# Fitting a nanobody to a YtkA-like domain

How does a binder grip a surface made largely of polar and charged side chains? Water already serves these groups well, so a binder must replace the hydrogen bonds it displaces and place its own charges with care. This is the problem posed by a site of β-strands and neighbouring loops on a YtkA-like domain-containing protein from Bacillales. The binder is a 125-residue nanobody.

Target sequence: MKKIAGFVLLAGILLTGCGSDNDWVANVQAPAQYIGEQELPITIEIKEQGQPVTGLQVKAQFEMKKMDHGKVEAMFTDGGNGTYTGKVKLPMGGEWLVNVNMSNGKRTEEQTLQFKTERVEAK

Starting nanobody: QVQLVESGGGLVQAGGSLRLSCAASGRTSSLAAMGWFRQAPGKEREFVAAINLFFGTTYYADSVKGRFTISRDNAKNTVYLQMNSLKPEDTAVYYCAAGRRGRVELDDEEYYNYWGQGTQVTVSS

This is the structural model for those sequences.
């Protein structure tokens, strides 16, 4: 029996450790549903090498993935634990692209994220 | 496919002022930052000032803080460097530079993808 699986695993680990290992990694959280006349709360979690990054300026632009309905922009506030919160009024539900711009004053980074939400009507 | 054109260099007496301009053309929506670097004869090129195009925030080398101001005119895709209280040690070729969207370290020339040809600033004593 040939034991080659261990070699493939080792090769994958050894070759990825160069360059910008300290890039900021953002993730977005949004409610699955929201009431159309209310602002949708959005959370962006930012980490560097698995550790929360605090004190950033964070701005995001929201646009629909499959339709051009313009862009919606929101500023995000740091809660002190690498979790940034903002509110946005979206014209409709669906799949959204989120272009996140992050800066500490000296360094700037951009990351595109996506989420899905459904707009429901209040009575 | 961004082009940068500097202007406003010249000869000025110490204590005087100059304003440099850098006009960007082409795919300017691809830019995250614009800034200025300078190189004196026999020295390495050094960072002067930069502006973040998304937040409008500015960053300065310590040697120019309080004397130089970077600003922009979004309608014209133009960045300015107002240089006040000029000193003979400010004598250099000044280069405009721009960095693409993604990651930019504002004071590190390696993150800047586009460069102007430079404009000479000479400060006489």
């Amino acid at each position: 029996m040939k034991k080659i699986a261990g070699f493939v695993l080792l090769a994958g680990i050894l070759l990825t450790g160069c360059g910008s290992d300290n890039d900021w990694v953002a993730n977005v959280q949004a409610p699955a549903q929201y009431i159309g006349e209310q602002e949708l709360p959005i959370t962006i979690e930012i980490k560097e090498q698995g550790q929360p990054v605090t004190g950033l300026q964070v701005k995001a632009q929201f646009e629909m993935k499959k339709m051009d309905h313009g862009k919606v922009e929101a500023m995000f506030t740091d809660g002190g634990n690498g979790t940034y919160t903002g509110k946005v009024k979206l014209p409709m539900g669906g799949e959204w692209l989120v272009n996140v711009n992050m800066s500490n004053g000296k360094r700037t980074e951009e990351q595109t994220l996506q989420f899905k939400t459904e707009r429901v009507e209040a009575k | 496919q961004v082009q940068l054109v500097e202007s406003g260099g010249g000869l000025v007496q110490a204590g005087g002022s100059l304003r440099l301009s850098c006009a960007a053309s082409g795919r300017t929506s691809s830019l995250a930052a614009m800034g200025w670097f300078r190189q004196a004869p026999g020295k390495e090129r050094e960072f002067v000032a930069a502006i973040n195009l998304f937040f409008g925030t500015t960053y300065y080398a310590d040697s120019v803080k309080g004397r130089f101001t970077i600003s922009r005119d979004n309608a014209k895709n133009t960045v300015y460097l107002q240089m006040n209280s000029l000193k003979p040690e400010d004598t250099a070729v000044y280069y405009c530079a721009a960095g693409r969207r993604g990651r930019v370290e504002l004071d590190d020339e390696e993150y800047y993808n586009y460069w102007g040809q430079g404009t000479q600033v000479t400060v006489s004593s």

All structures and binding outcomes here come from computation, and none has been measured. Residues are numbered sequentially along each chain, without an antibody numbering scheme.

At the start, the binder's CDR2 loop lies against the target around K59 and N101. CDR3 runs along the target's K106–E110 stretch, with backbone hydrogen bonds from binder G102, V104 and L106 to target E110, T108 and K106, respectively. Each candidate adds a mutation to the incumbent, the best design so far, and is compared with it.

## Candidate 1: G102W

Problem: Is G102W, in CDR3, expected to increase the nanobody's affinity for the target?

Solution: No, a large decrease is expected. Tryptophan keeps glycine's backbone hydrogen bond to target E110 but adds no contact. Elsewhere, binder F55 loses touch with target M75, binder R101 with target N99, and binder V104 loses its packing against target T108. The bulky ring probably disturbs how the loops sit. The starting design stays.

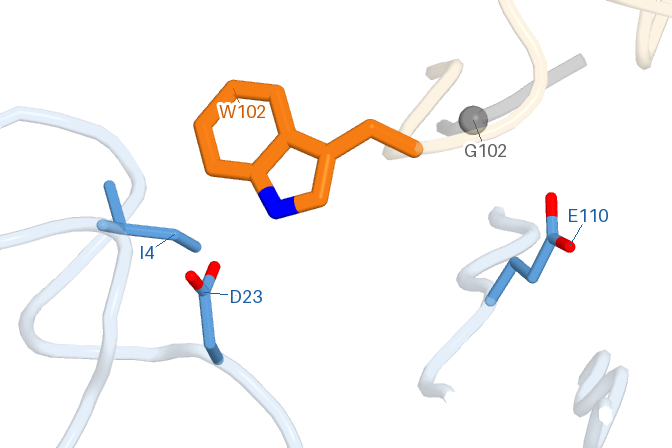
G102W is shown with target I4, D23 and E110, with the old residue in gray, the new side chain in orange and target residues in blue. Each close-up shows one of several predicted models, with close polar atoms joined by dashes; the text goes by what most predictions agree on, which may be fewer bonds.

## Candidate 2: F55I

Problem: Tag the CDR2 variant F55I as better, worse or a tie for predicted binding.

Solution: A tie. Binder F55 spreads across target Q57, V58, K59, M75, N101, M102 and S103, while isoleucine reaches only Q57 and N101. Even polar residues offer nonpolar surface along their carbon chains, and a smaller hydrophobic group apparently covers enough of it. The incumbent keeps F55.

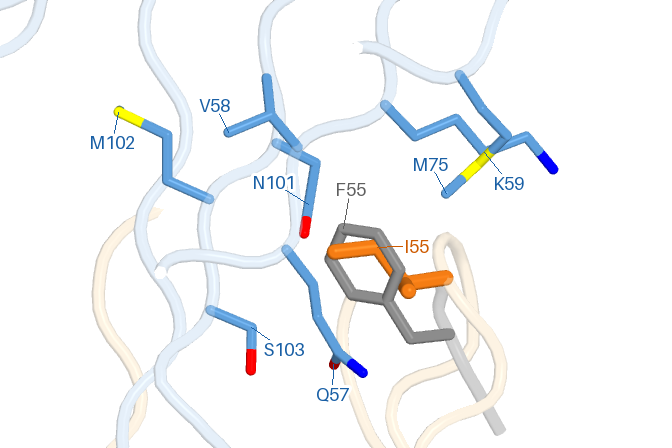
F55I is shown with target Q57, V58, K59, M75, N101, M102 and S103.

## Candidate 3: E105W

Problem: Is the CDR3 variant E105W predicted to bind worse than the incumbent?

Solution: Yes, far worse. Binder E105 rests against target R107 and forms a salt bridge with it. Tryptophan touches target K106 and R107 but offers no negative charge. Binder N52, F55 and R101 also lose their contacts with target T108, M102 and N99, respectively. Added bulk and lost charge may both contribute, and the mutation is dropped.

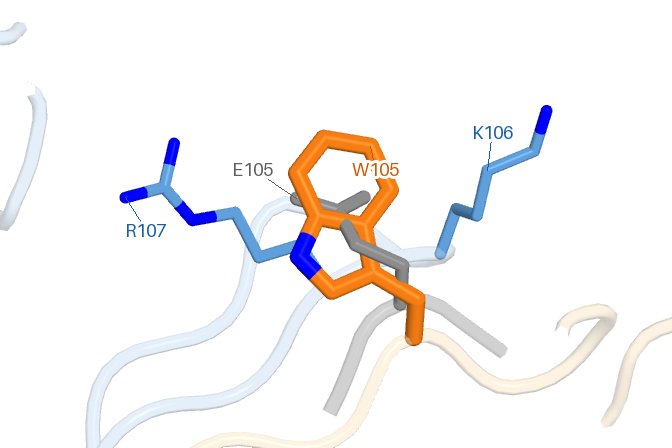
E105W is shown with target K106 and R107.

## Candidate 4: F55E

Problem: Does F55E, in CDR2, leave predicted binding better or worse than the incumbent's?

Solution: Much worse. The ring's broad packing gives way to a hydrogen bond with target S103. Binder T57 settles against target G105, but the hydrogen bonds from binder F54 to target K59 and from binder R101 to target N99 disappear. A carboxylate is costly to strip of water, and it probably gains too little here in return. F55 stays.

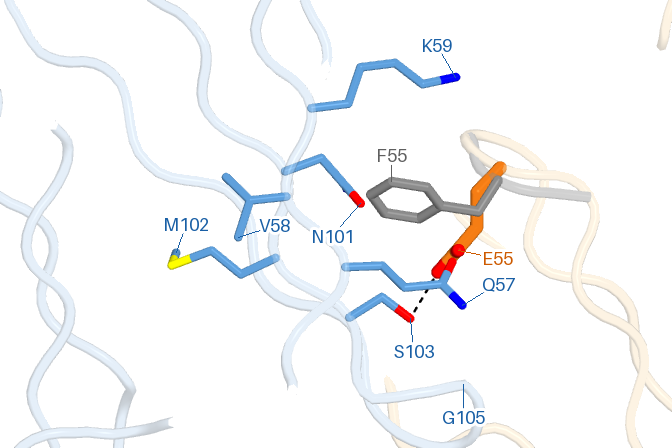
F55E is shown with target Q57, V58, K59, N101, M102, S103 and G105.

## Candidate 5: F54I

Problem: Would F54I, in CDR2, make a better binder?

Solution: Probably, yes: predicted binding improves. Like phenylalanine, isoleucine lies against target N101 and keeps a backbone hydrogen bond with target K59. Farther away, binder R103 gains a hydrogen bond to the backbone of target D21, while binder V104 loses its packing against target T108. The smaller, branched side chain may fit more comfortably, though the contacts do not settle why. F54I becomes the incumbent.

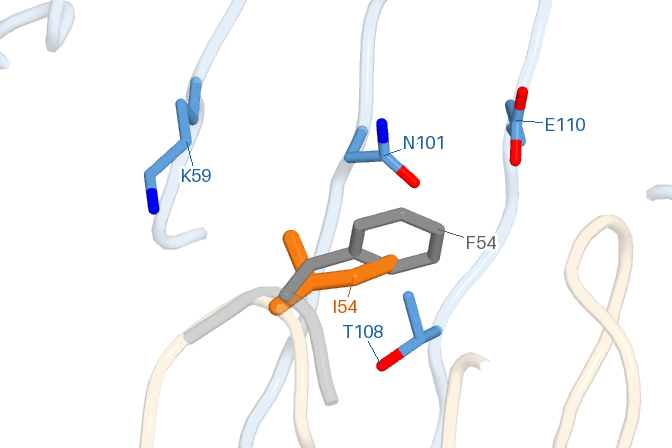
F54I is shown with target K59, N101, T108 and E110.

## Candidate 6: E105D

Problem: Is E105D, in CDR3, expected to raise affinity over the F54I incumbent?

Solution: No, essentially no change is expected. The shorter acid still touches target R107 but loses the salt bridge, and binder R103 shifts its hydrogen bond from target D21 to N22. That salt bridge therefore seems dispensable, at least while the residue stays compact and acidic. The incumbent keeps E105.

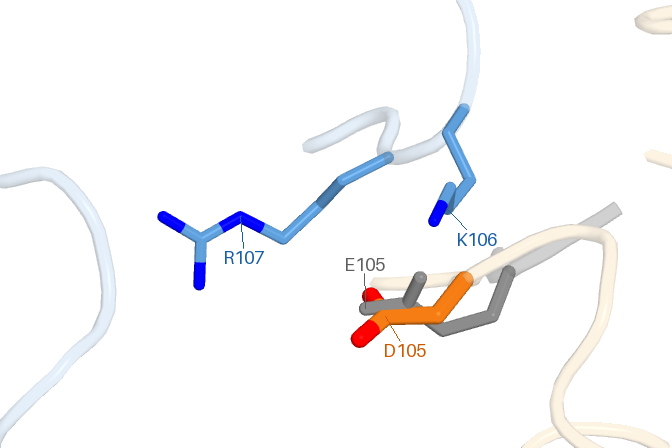
E105D is shown with target K106 and R107.

## Candidate 7: D107N

Problem: Label the predicted binding of the CDR3 variant D107N as better, worse or a tie.

Solution: Worse. Binder D107 lies against target K106 and forms a salt bridge, whereas asparagine only grazes the lysine. Binder R103 also loses its bond to target D21. Since aspartate and asparagine are similar in size, the missing negative charge is the likely cause. D107 is retained.

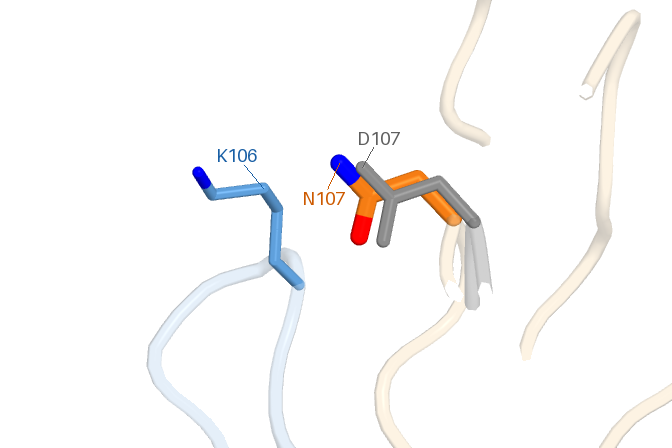
D107N is shown with target K106.

## Candidate 8: T57I

Problem: Is the CDR2 variant T57I modelled as a worse binder than the incumbent?

Solution: No, they are comparable. Binder T57 only brushes target Q57 and G105, and isoleucine makes fuller contact with both. The extra packing brings no clear gain, perhaps because it lies at the rim of the interface. The mutation is not kept.

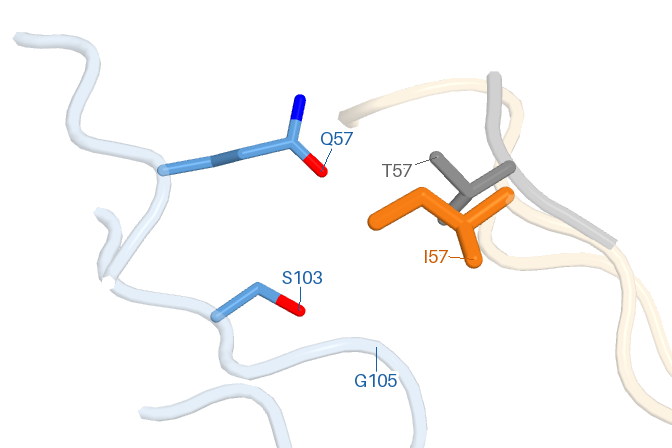
T57I is shown with target Q57, S103 and G105.

## Candidate 9: L106F

Problem: Does L106F, in CDR3, leave predicted binding better or worse?

Solution: Neither; it looks about equal. Phenylalanine preserves leucine's backbone bond and packing with target K106 and also reaches target G105, R107 and T108. However, binder D107 loses its salt bridge and packing with target K106, and binder N52 switches its hydrogen bond from target T108 to S103. Gains and losses plausibly cancel, and L106 stays.

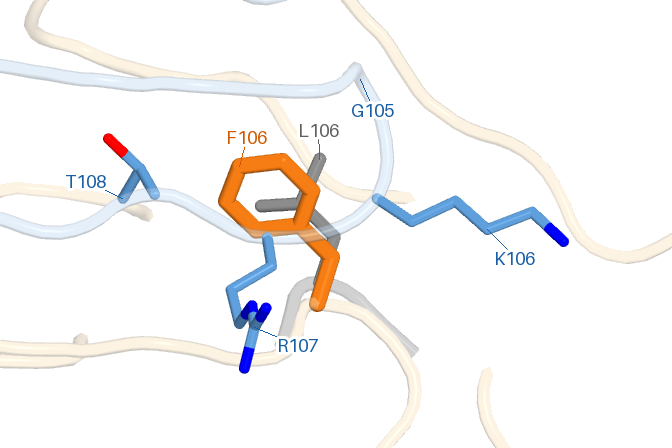
L106F is shown with target G105, K106, R107 and T108.

## Candidate 10: F55D

Problem: Would F55D, in CDR2, improve the incumbent?

Solution: Probably not; predicted binding is far worse. Aspartate touches target Q57 and hydrogen-bonds to S103, leaving the rest of the ring's footprint uncovered. Binder T57 gains contact with target G105, but binder I54 comes away from target N101. As with glutamate, a charged group seems a poor substitute for nonpolar surface. The mutation is discarded.

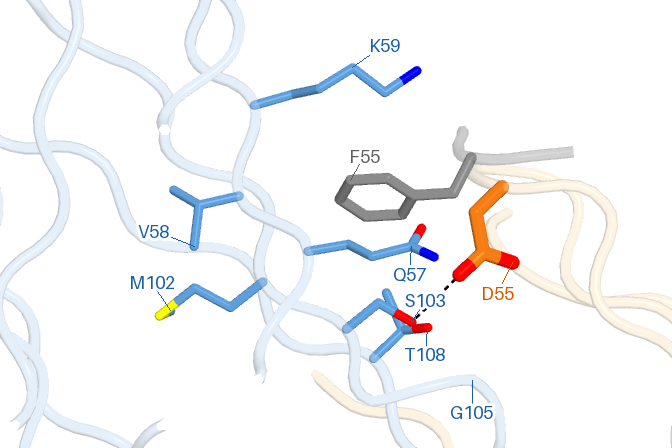
F55D is shown with target Q57, V58, K59, M102, S103, G105 and T108.

## Candidate 11: F55Y

Problem: Is F55Y, which adds a hydroxyl to this CDR2 ring, expected to increase affinity?

Solution: No, a large decrease is expected. Tyrosine keeps much of the packing, trading target V58 and M102 for M75. It also hydrogen-bonds to the target backbone at Q57, K59 and N101, and to the N101 side chain. Yet binder G102 loses its backbone bond with target E110. Accommodating the hydroxyl may shift the binder enough to loosen CDR3, so new hydrogen bonds need not mean a better interface. F55 remains.

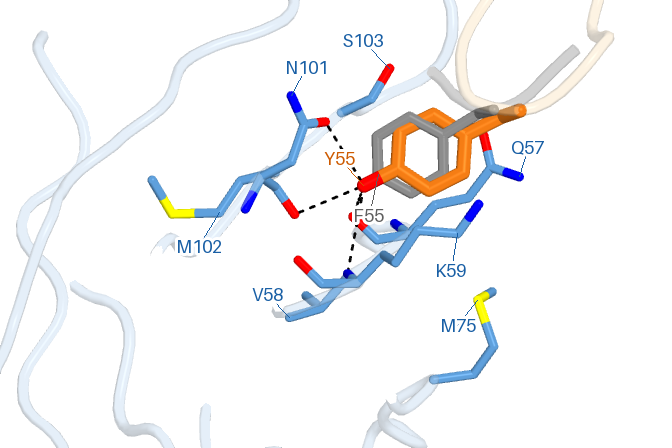
F55Y is shown with target Q57, V58, K59, M75, N101, M102 and S103.

## Candidate 12: F55T

Problem: In predicted binding, is the CDR2 variant F55T better, worse or tied?

Solution: Worse, by a wide margin. The modelled complex is too uncertain to say what replaces phenylalanine's contacts. Threonine is branched like the tolerated isoleucine but smaller and more polar, which fits the inference that this position needs a sizeable, wholly nonpolar side chain. The incumbent is unchanged.

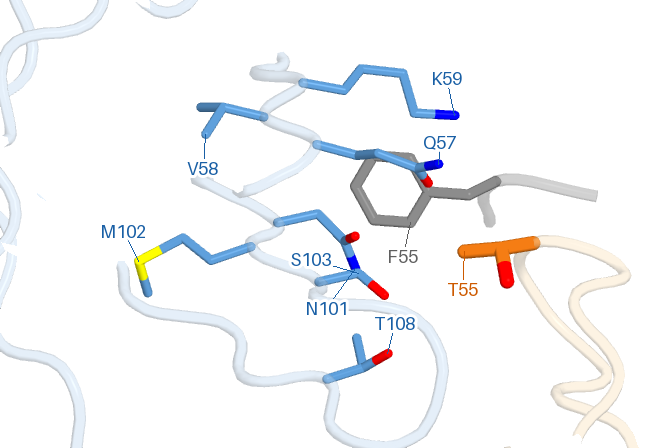
F55T is shown with target Q57, V58, K59, N101, M102, S103 and T108.

## Candidate 13: N52D

Problem: Is the CDR2 variant N52D predicted to bind worse than the incumbent?

Solution: No, it is predicted to bind better. Aspartate keeps asparagine's hydrogen bond to target T108 and now also nestles against that residue. Binder T57 gains contact with target G105, while binder E105 loses its salt bridge with target R107. A carboxylate may be the stronger hydrogen-bond acceptor for the threonine hydroxyl. The incumbent becomes N52D/F54I.

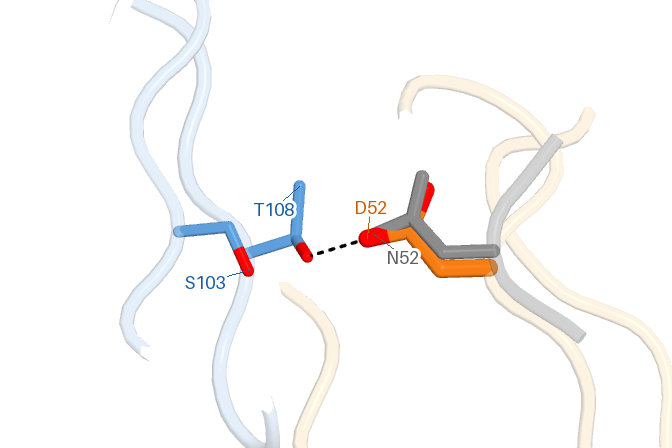
N52D is shown with target S103 and T108.

## Candidate 14: E105D

Problem: Added to N52D/F54I, does the CDR3 mutation E105D leave predicted binding better or worse?

Solution: Better. Both acids touch target R107 without a salt bridge, so the contacts do not explain the gain. The same mutation tied before N52D was present. One possibility is that, with the salt bridge already gone, shortening the side chain no longer costs anything. The incumbent becomes N52D/F54I/E105D.

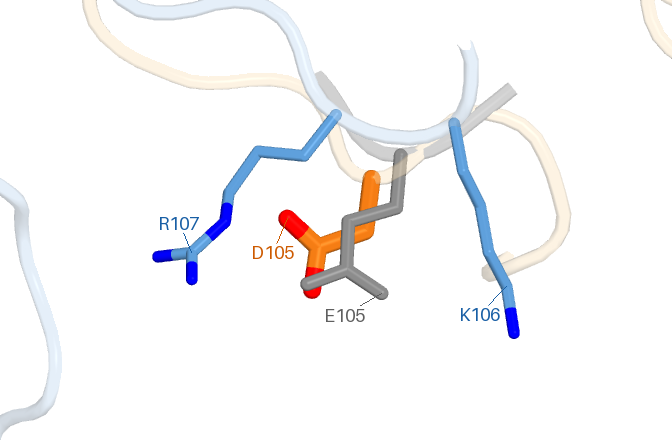
E105D is shown with target K106 and R107.

## Candidate 15: Y59P

Problem: Would Y59P, in CDR2, make a better binder?

Solution: Probably not; predicted binding looks unchanged. Binder Y59 leans on target K106, whereas proline only skims target G105. Binder D107 also loses its salt bridge with target K106. Neither contact appears essential, so the penalty for D107N may reflect overall charge as much as a specific pairing. Y59 is kept.

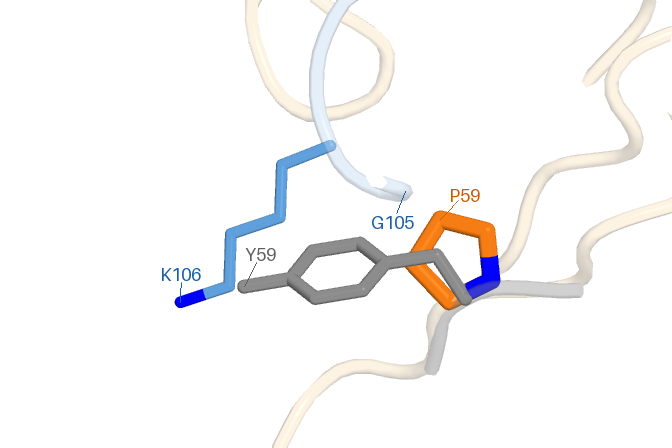
Y59P is shown with target G105 and K106.

## Candidate 16: G102A

Problem: Is G102A, in CDR3, expected to increase affinity?

Solution: No, it is expected to stay about the same. Alanine preserves the backbone hydrogen bond with target E110 and adds side-chain contact with it. There seems to be room for a methyl group here, though not for tryptophan. G102 stays.

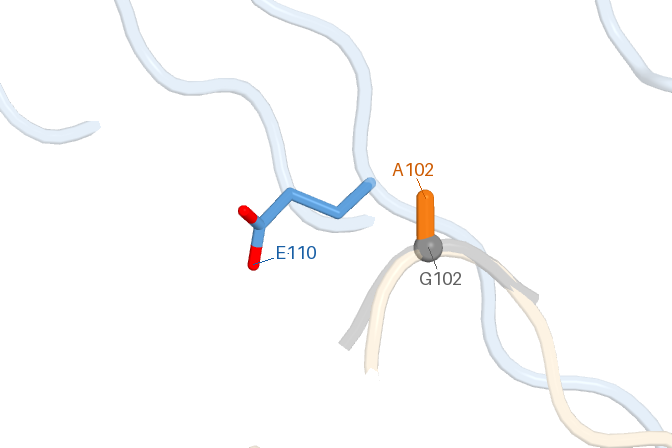
G102A is shown with target E110.

## The final design

The best design is N52D/F54I/E105D. It is predicted to bind far better than the starting nanobody, and its interface is modelled with confidence.

Final sequence: QVQLVESGGGLVQAGGSLRLSCAASGRTSSLAAMGWFRQAPGKEREFVAAIDLIFGTTYYADSVKGRFTISRDNAKNTVYLQMNSLKPEDTAVYYCAAGRRGRVDLDDEEYYNYWGQGTQVTVSS

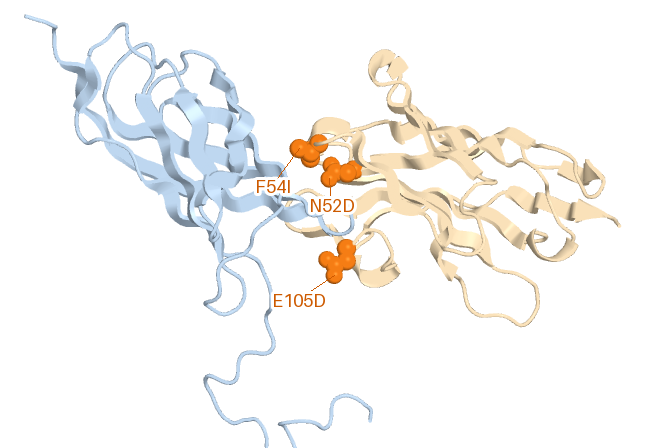
The whole final complex is shown with the target in pale blue, the binder in pale orange and the side chains that differ from the start as orange spheres.

## What this target wants

In CDR2, the predictions favor a nonpolar side chain at binder position 55, over the target patch around Q57 and N101. Phenylalanine and isoleucine both serve, while acids, threonine and even tyrosine are best avoided. They also favor isoleucine over phenylalanine at binder position 54, beside target K59 and N101, and aspartate over asparagine at position 52, facing target T108.

In CDR3, the modelled interface rests on backbone pairing through binder positions 102, 104 and 106, with glycine or alanine suiting 102. Binder R101 pairs with target E110, and binder R103 with target D23 and E109, though neither arginine is varied here. Facing target R107 and K106, the predictions favor aspartates at binder positions 105 and 107, with the advantage at 105 appearing only alongside D52.

They disfavor tryptophan at binder positions 102 and 105 and the loss of the acid at 107. Extra packing from binder positions 57 and 106 brings no predicted gain.